Client: How does a nanobody grip a site that mixes acidic side chains, exposed backbone and hydrophobic patches? The target is a DUF5606 domain-containing protein from Bacteroidota.

Target sequence: MDLSGVLAVSGKPGLYKMVAQNKNGLIVEEMMGDKRFPVYSTHQISALEEISIYTYEEDVPLVEVFEKMHKVLNGELAMSPKSSKNELMSFFEKVLPYYHQEQVYPSDVKKVIQWYNLFHKQGLLKFDDKKEEESPVEAKTDTGEDISEK

Starting nanobody: QVQLVESGGGLVQAGGSLRLSCAASGRGASSLEMGWFRRAPGKEREFVATIFWSIGVTFYTDSVKGRFTISRDHAKNTVSLQMNSLRPEDTAVYYCAAAFPMGSPQDEKNVADWGQGTRVTVSA

Modelled complex:
């Protein structure tokens, strides 16, 4: 699973893919749609590749959290993000038994569940035993033509 | 938590340059988004710059665009702010900031850890 260029934008539902950067900000595209729009410095964004979940041991990168969720769920969708706080947090404890209970809020777990279900619906929850696997023969992974070429 | 140590502040004449540095250490330092805020005398702390290391994207407050450059040495968990064409209104205590894992350091409310600050004084 590759989170490169995947963004969350505060106040906007869903996830976005970075498609270009210009001098005024980013151009993003909805992952569930085709619309593109600019994101400026006044927007609050989060790069999912940079996110880790606090634990009492080592913090866990978000991609690894999704992998653990996928295993717990036997490849199925997760519960509704609108489930009760007890249900959300009890599920999350099964995923990360040692998650940091004072630093991980129900709202964070809700976001993680929302994102998991979005990726599941897009068929993007693809995991293998080696994360370093470099077999992207598909031309659409040509991040070698970086979008910040200027 | 993450410990942040700033350096590089000082006194400089208008039009001059300074380079601030912030080293992050402690648990999770390599995974956190980092940025810079500043507090001018008598004013509230304001966002200056942040960098998203995984995608190489930078954001700046409007008043510093084209003059300040944020960069990150991910291997050393160090973020730097090159400040060029300094103006008296850039006089402030500059703070290194690290956000909560699910947040962005563009909003002070999302900042989990602050450095102690380094003073920058720009004389007319």
């Amino acid at each position: 699973m590759d989170l490169s260029g995947v963004l969350a934008v505060s106040g906007k539902p869903g996830l976005y893919k970075m498609v270009a950067q210009n001098k005024n900000g980013l151009i993003v595209e909805e992952m569930m749609g085709d619309k593109r729009f600019p994101v400026y410095s006044t927007h609050q964004i989060s790069a999912l590749e940079e996110i880790s979940i606090y634990t009492y041991e080592e913090d866990v990168p978000l991609v690894e959290v999704f992998e653990k969720m996928h295993k717990v769920l036997n490849g199925e969708l997760a519960m509704s993000p609108k489930s009760s706080k007890n249900e959300l947090m009890s599920f999350f404890e099964k995923v990360l038994p040692y998650y940091h209970q004072e630093q991980v809020y129900p709202s964070d777990v809700k976001k993680v569940i929302q994102w998991y279900n979005l990726f599941h619906k897009q068929g993007l929850l693809k995991f293998d035993d080696k994360k370093e696997e470099e077999s992207p023969v598909e031309a659409k992974t040509d991040t070698g033509e970086d979008i910040s070429e200027k | 938590q993450v410990q942040l140590v700033e350096s590089g502040g000082g006194l400089v004449q208008a039009g001059g340059s300074l380079r601030l540095s912030c080293a992050a250490s402690g648990r999770g330092a390599s995974s956190l988004e980092m940025g810079w805020f500043r507090r001018a005398p008598g004013k509230e702390r304001e966002f200056v710059a942040t960098i998203f290391w995984s995608i190489g994207v930078t954001f700046y407050t409007d008043s510093v665009k084209g003059r300040f450059t944020i960069s990150r040495d991910h291997a050393k968990n160090t973020v730097s702010l090159q400040m060029n064409s300094l103006r008296p209104e850039d006089t402030a205590v500059y703070y290194c900031a690290a956000a909560f894992p699910m947040g962005s350091p563009q909003d002070e409310k999302n900042v989990a850890d602050w450095g102690q600050g380094t003073r920058v004084t720009v004389s007319a």

Consultant: It has to cover nonpolar surface while giving partners to the polar groups it takes out of water. Every structure and outcome here is computed, with a predicted interface score standing in for an experiment. Numbering is sequential along each chain, without an antibody scheme.

Client: Take Pro101→Asp with Met102→Arg in CDR3. Proline rests on target Tyr54, and methionine on target Ile51, Asp108, Lys111 and Trp115.

Consultant: This design is a poorer predicted binder, so the start remains the current lead. No reliable pose emerges. Charges may suit this largely hydrophobic patch badly, though neither replacement is isolated.

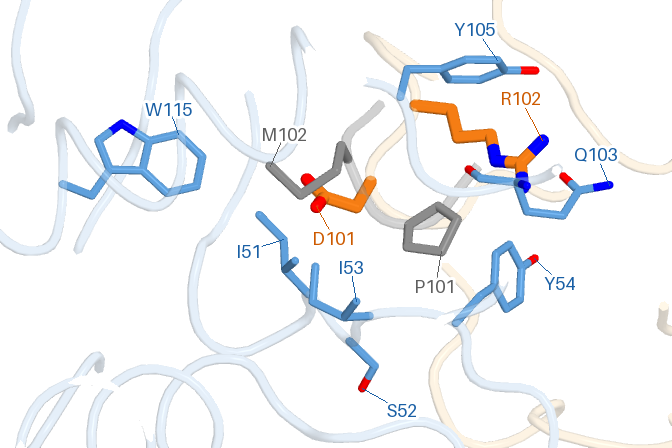
Pro101→Asp and Met102→Arg overlaid on the earlier pose, with old side chains gray, new ones orange, and target residues including Ile51, Tyr54 and Trp115 blue. Dashes in these pictures mark polar contacts in a single prediction; a bond that most other predictions lack is treated as absent in the text.

Client: What about Ser31→Arg in CDR1 with Gly56→Asp in CDR2? Serine grazes target Glu50 and Ser52, and glycine grazes target Gln21.

Consultant: The design is predicted to bind more tightly and becomes the current lead. Arg31 hydrogen-bonds to the backbone of target Glu49 and lies against Pro61, while Asp56 stays marginal and CDR3 gains contacts. Arginine's reach plausibly helps, but the credit belongs to the pair.

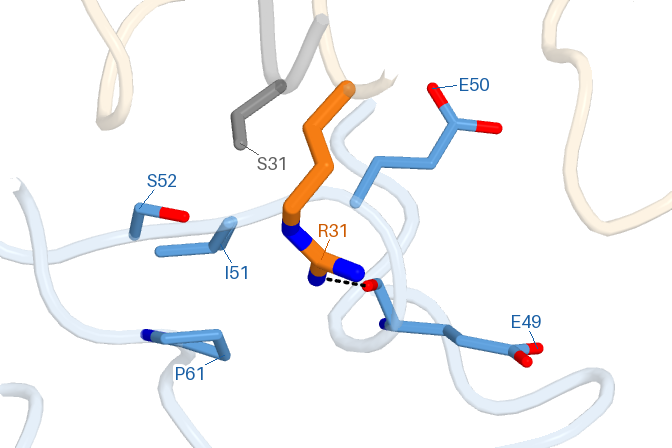
Ser31→Arg beside target Glu49, Ser52 and Pro61.

Client: And Gln106→Asn in CDR3? Glutamine hydrogen-bonds to the target backbone at Ser41, His43 and Ile45, and touches Gln44.

Consultant: It is predicted to be harmless, but is not carried forward. Asn106 keeps the Ser41 and His43 bonds, and binder Asn110 gains one to target Gln44, perhaps compensating for the shorter amide.

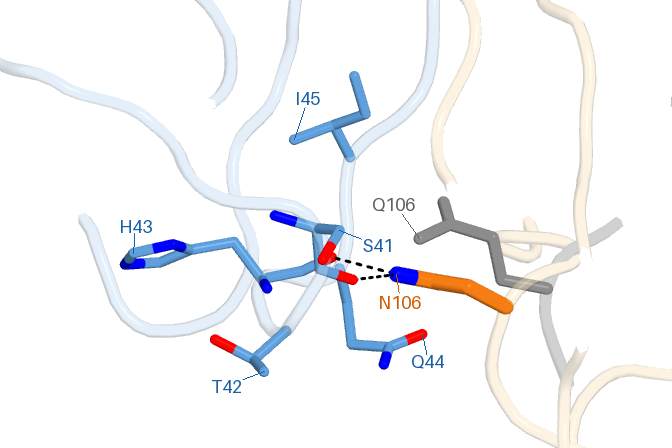
Gln106→Asn beside target Ser41, His43, Gln44 and Ile45.

Client: Consider Trp53→Tyr in CDR2 with Gly103→Tyr in CDR3. Tryptophan lies against target Glu50 and bonds to it through its own backbone; glycine brushes target Ser46.

Consultant: This is inferior to the current lead by the score. Tyr53 keeps the backbone bond but loses the packing, and binder Arg31 loses its Glu49 bond. New hydrogen bonds, including Tyr103 to target Asp108, apparently fail to compensate.

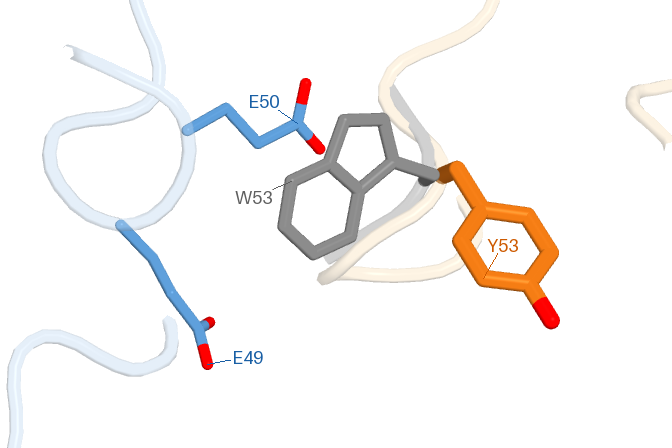
Trp53→Tyr beside target Glu49 and Glu50.

Client: How about Phe52→Leu in CDR2 with Asn110→Met in CDR3? The ring sits on target Ile45 and Glu50; asparagine hardly reaches target Gln44.

Consultant: Together they are predicted to destabilize the complex. Both new side chains make only glancing contact, binder Ile55 leaves target Met18, and binder Gln106 loses bonds to the target backbone. The ring may help seat these loops.

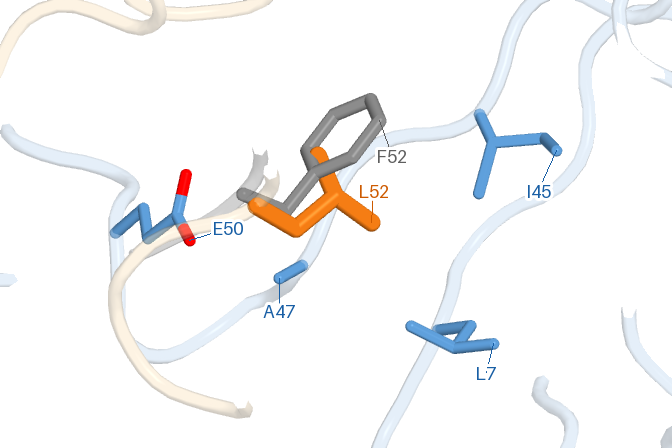
Phe52→Leu beside target Ile45, Ala47 and Glu50.

Client: What of Arg31→Phe with Pro101→Arg? Arg31 engages target Glu49 and Pro61, while proline meets target Ser52 and Tyr54.

Consultant: The design is predicted to bind far more weakly, with no trustworthy pose to inspect. Losing arginine's hydrogen bonding, proline's compact rigidity, or both could be responsible.

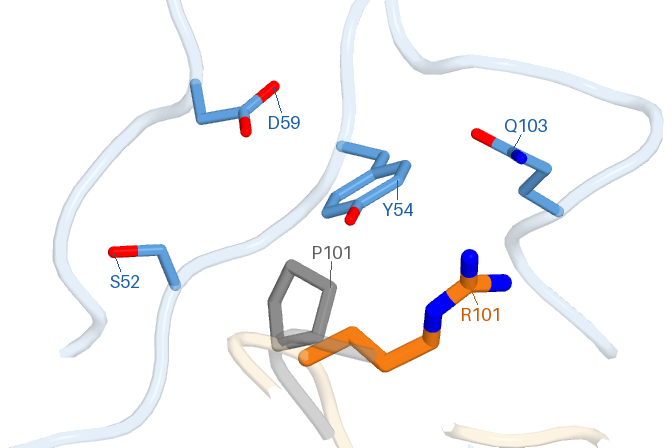
Pro101→Arg beside target Ser52, Tyr54 and Asp59.

Client: And Phe59→Leu in CDR2, where the ring contacts target Tyr40, Ser41 and Ile45?

Consultant: It is level by the score, and the current lead keeps phenylalanine. Leu59 retains the Ile45 contact, and the backbone of binder Thr58 gains a bond to target Gln21. A smaller hydrophobic side chain seems sufficient.

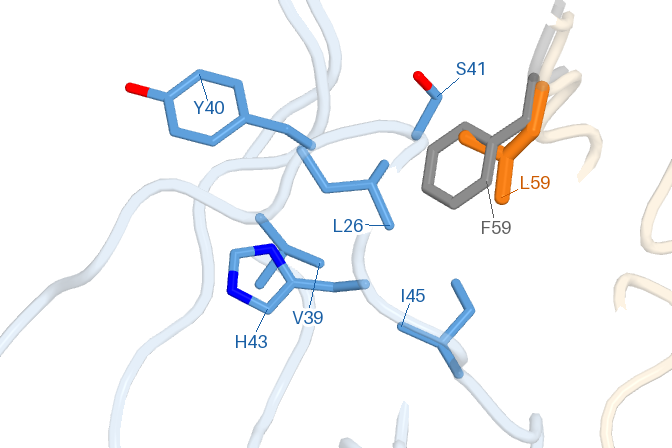
Phe59→Leu beside target Tyr40, Ser41 and Ile45.

Client: Suppose Phe59→Leu comes with Ile55→Leu, also in CDR2. Isoleucine leans on target Met18.

Consultant: That combination is predicted to be harmful. Leu59 behaves as before, but Leu55 trades Met18 for target Ala47. Since Phe59→Leu alone is neutral, position 55 is implicated, perhaps because isoleucine's branching fits Met18 better.

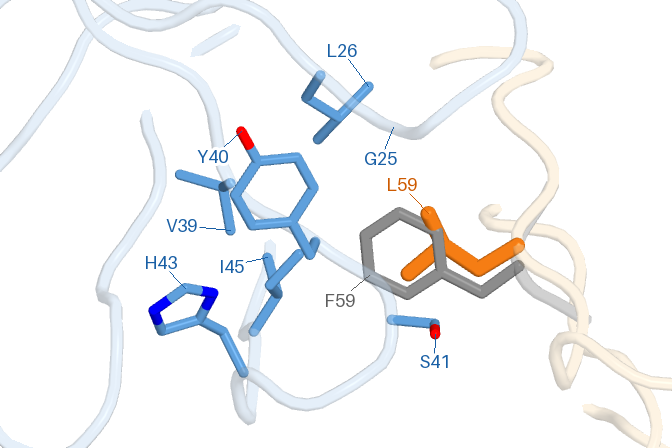
Phe59→Leu beside target Leu26, Tyr40 and Ile45.

Client: What happens with Phe52→His and Trp53→Lys? Both original rings touch target Glu50, and Phe52 also meets target Ile45.

Consultant: This is a far poorer predicted binder, and its placement is uncertain. Lysine near glutamate looks attractive, but the site may need broad nonpolar surfaces more than an opposite charge.

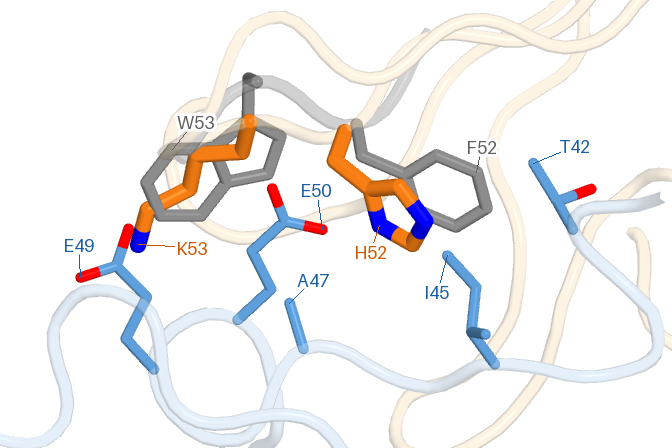
Phe52→His and Trp53→Lys beside target Ile45, Glu49 and Glu50.

Client: And Phe52→Leu with Pro101→Gly? Phenylalanine covers target Ile45 and Glu50; proline covers target Ser52 and Tyr54.

Consultant: The design is predicted to bind more weakly. Gly101 makes backbone hydrogen bonds to Ser52 and Tyr54, but Leu52 loses Ile45, and binder Ser104 and Gln106 lose bonds to the target backbone. Reduced packing and a floppier loop may outweigh the gains.

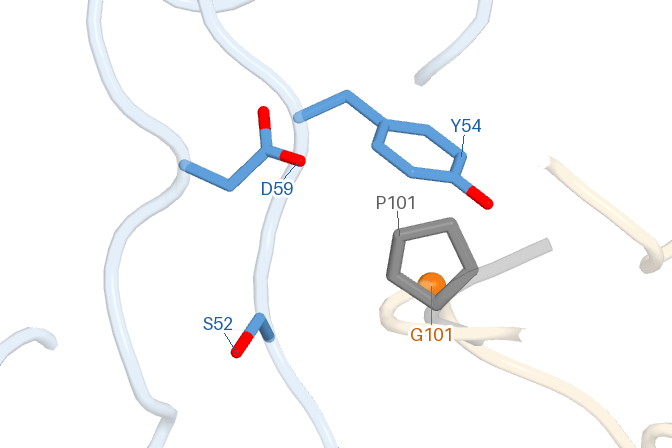
Pro101→Gly beside target Ser52 and Tyr54.

Client: What about Gly28→Ser in CDR1? Glycine has no persistent target contact.

Consultant: The replacement is predicted to be helpful and joins the current lead. Ser28 only skims target Glu58 and Asp59, so the contacts do not explain the gain.

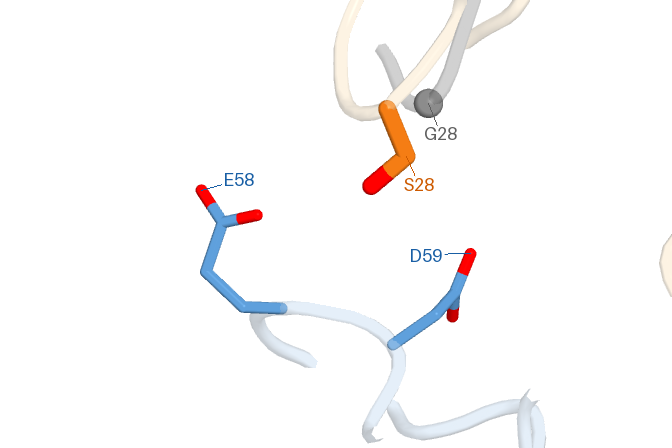
Gly28→Ser beside target Glu58 and Asp59.

Client: Consider Met102→Phe with Asp107→Thr in CDR3. Methionine nestles among target Ile51, Asp108, Lys111, Val112 and Trp115, with its backbone bonded to Lys111. Aspartate brushes target Gln44.

Consultant: The pair is predicted to stabilize the complex, and both enter the current lead. Phe102 gives up Lys111 but adds target Ile53 and a backbone bond to target Ser46. Thr107 settles against Gln44, while binder Phe52 leaves target Glu50. The new ring may fill the hydrophobic patch better, though threonine could contribute.

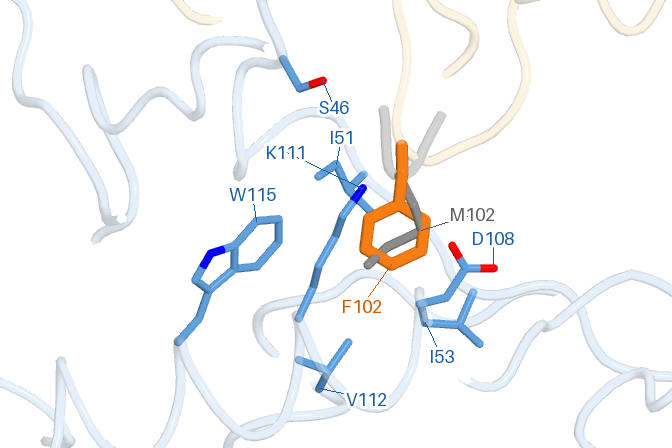
Met102→Phe beside target Ile51, Ile53, Val112 and Trp115.

Client: How does Phe102→Leu fare, given those contacts?

Consultant: It is inferior by the score, so phenylalanine stays. Leu102 keeps the Ser46 bond but loses target Ile53 and Val112, suggesting that leucine is too small to span the patch.

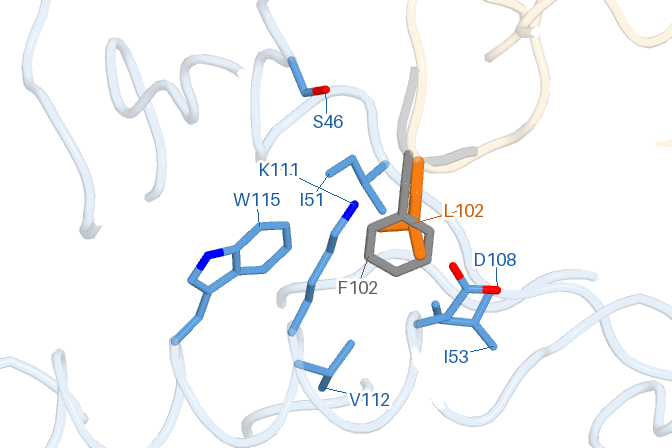
Phe102→Leu beside target Ile51, Ile53, Val112 and Trp115.

Client: And Arg31→Gln? Arginine now bonds to target Ser52 and the backbones of Glu49 and Ile51, and rests on Pro61.

Consultant: This design is predicted to bind more weakly. Gln31 keeps only the Ser52 bond. Arginine's length, hydrogen-bond donors and positive charge probably suit this acidic stretch.

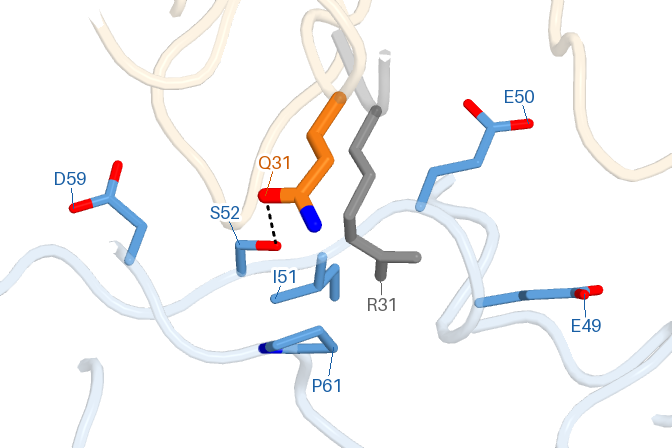
Arg31→Gln beside target Glu49, Ile51, Ser52 and Pro61.

Client: What about Phe59→Gln with Thr107→Leu? The ring contacts target Leu26, Tyr40, Ser41 and Ile45; threonine contacts target Gln44.

Consultant: The design is far inferior by the score. Gln59 touches Ser41 and bonds to the backbone of target His43, but abandons the other partners, and binder Tyr60 loses its backbone bond to Ser41. Leu107 still meets Gln44, so lost hydrophobic packing at 59 is the likelier cause, although it is not isolated.

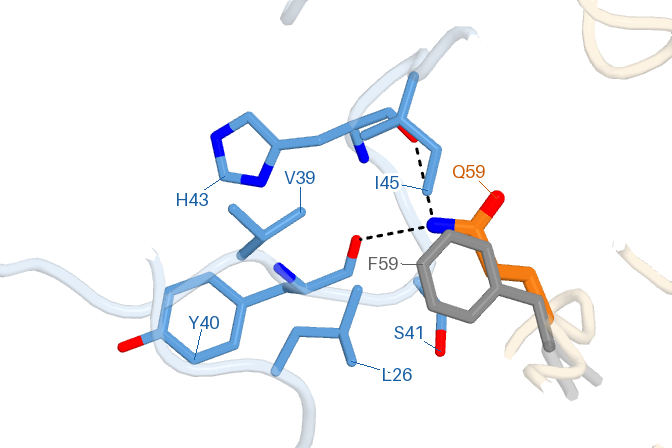
Phe59→Gln beside target Leu26, Tyr40, His43 and Ile45.

Client: Which design is best overall?

Consultant: The one carrying Gly28→Ser, Ser31→Arg, Gly56→Asp, Met102→Phe and Asp107→Thr. It is a far better predicted binder than the start, with a confidently modelled interface in which Ser28 now hydrogen-bonds to target Asp59.

Its sequence: QVQLVESGGGLVQAGGSLRLSCAASGRSASRLEMGWFRRAPGKEREFVATIFWSIDVTFYTDSVKGRFTISRDHAKNTVSLQMNSLRPEDTAVYYCAAAFPFGSPQTEKNVADWGQGTRVTVSA

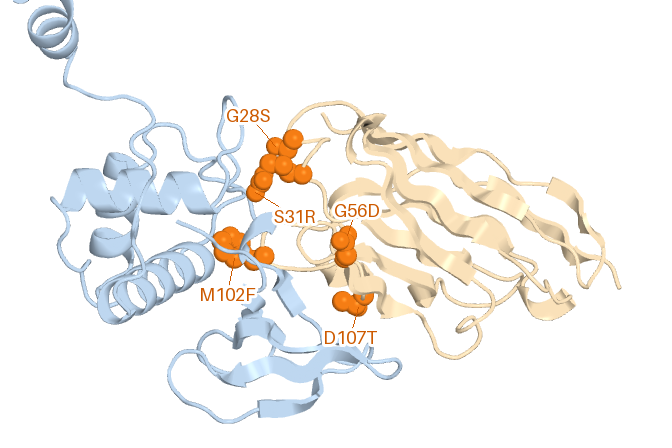
The whole final complex, with the target pale blue, the binder pale orange and side chains that differ from the start as orange spheres.

Client: What does this target want from a binder?

Consultant: The predictions favor a large hydrophobic ring at binder position 102, spanning target Ile51, Ile53, Val112 and Trp115, and arginine at 31, reaching the target backbone. They prefer serine to glycine at 28 and isoleucine to leucine at 55. Position 59 accepts phenylalanine or leucine, and 106 accepts either amide for bonding to exposed backbone.

They also favor keeping binder Phe52, Trp53 and Pro101, though that evidence comes only from paired replacements. They argue against charges at 101 and 102, against shrinking the rings at 52, 53 and 102, and against trading hydrophobic packing for a new hydrogen bond.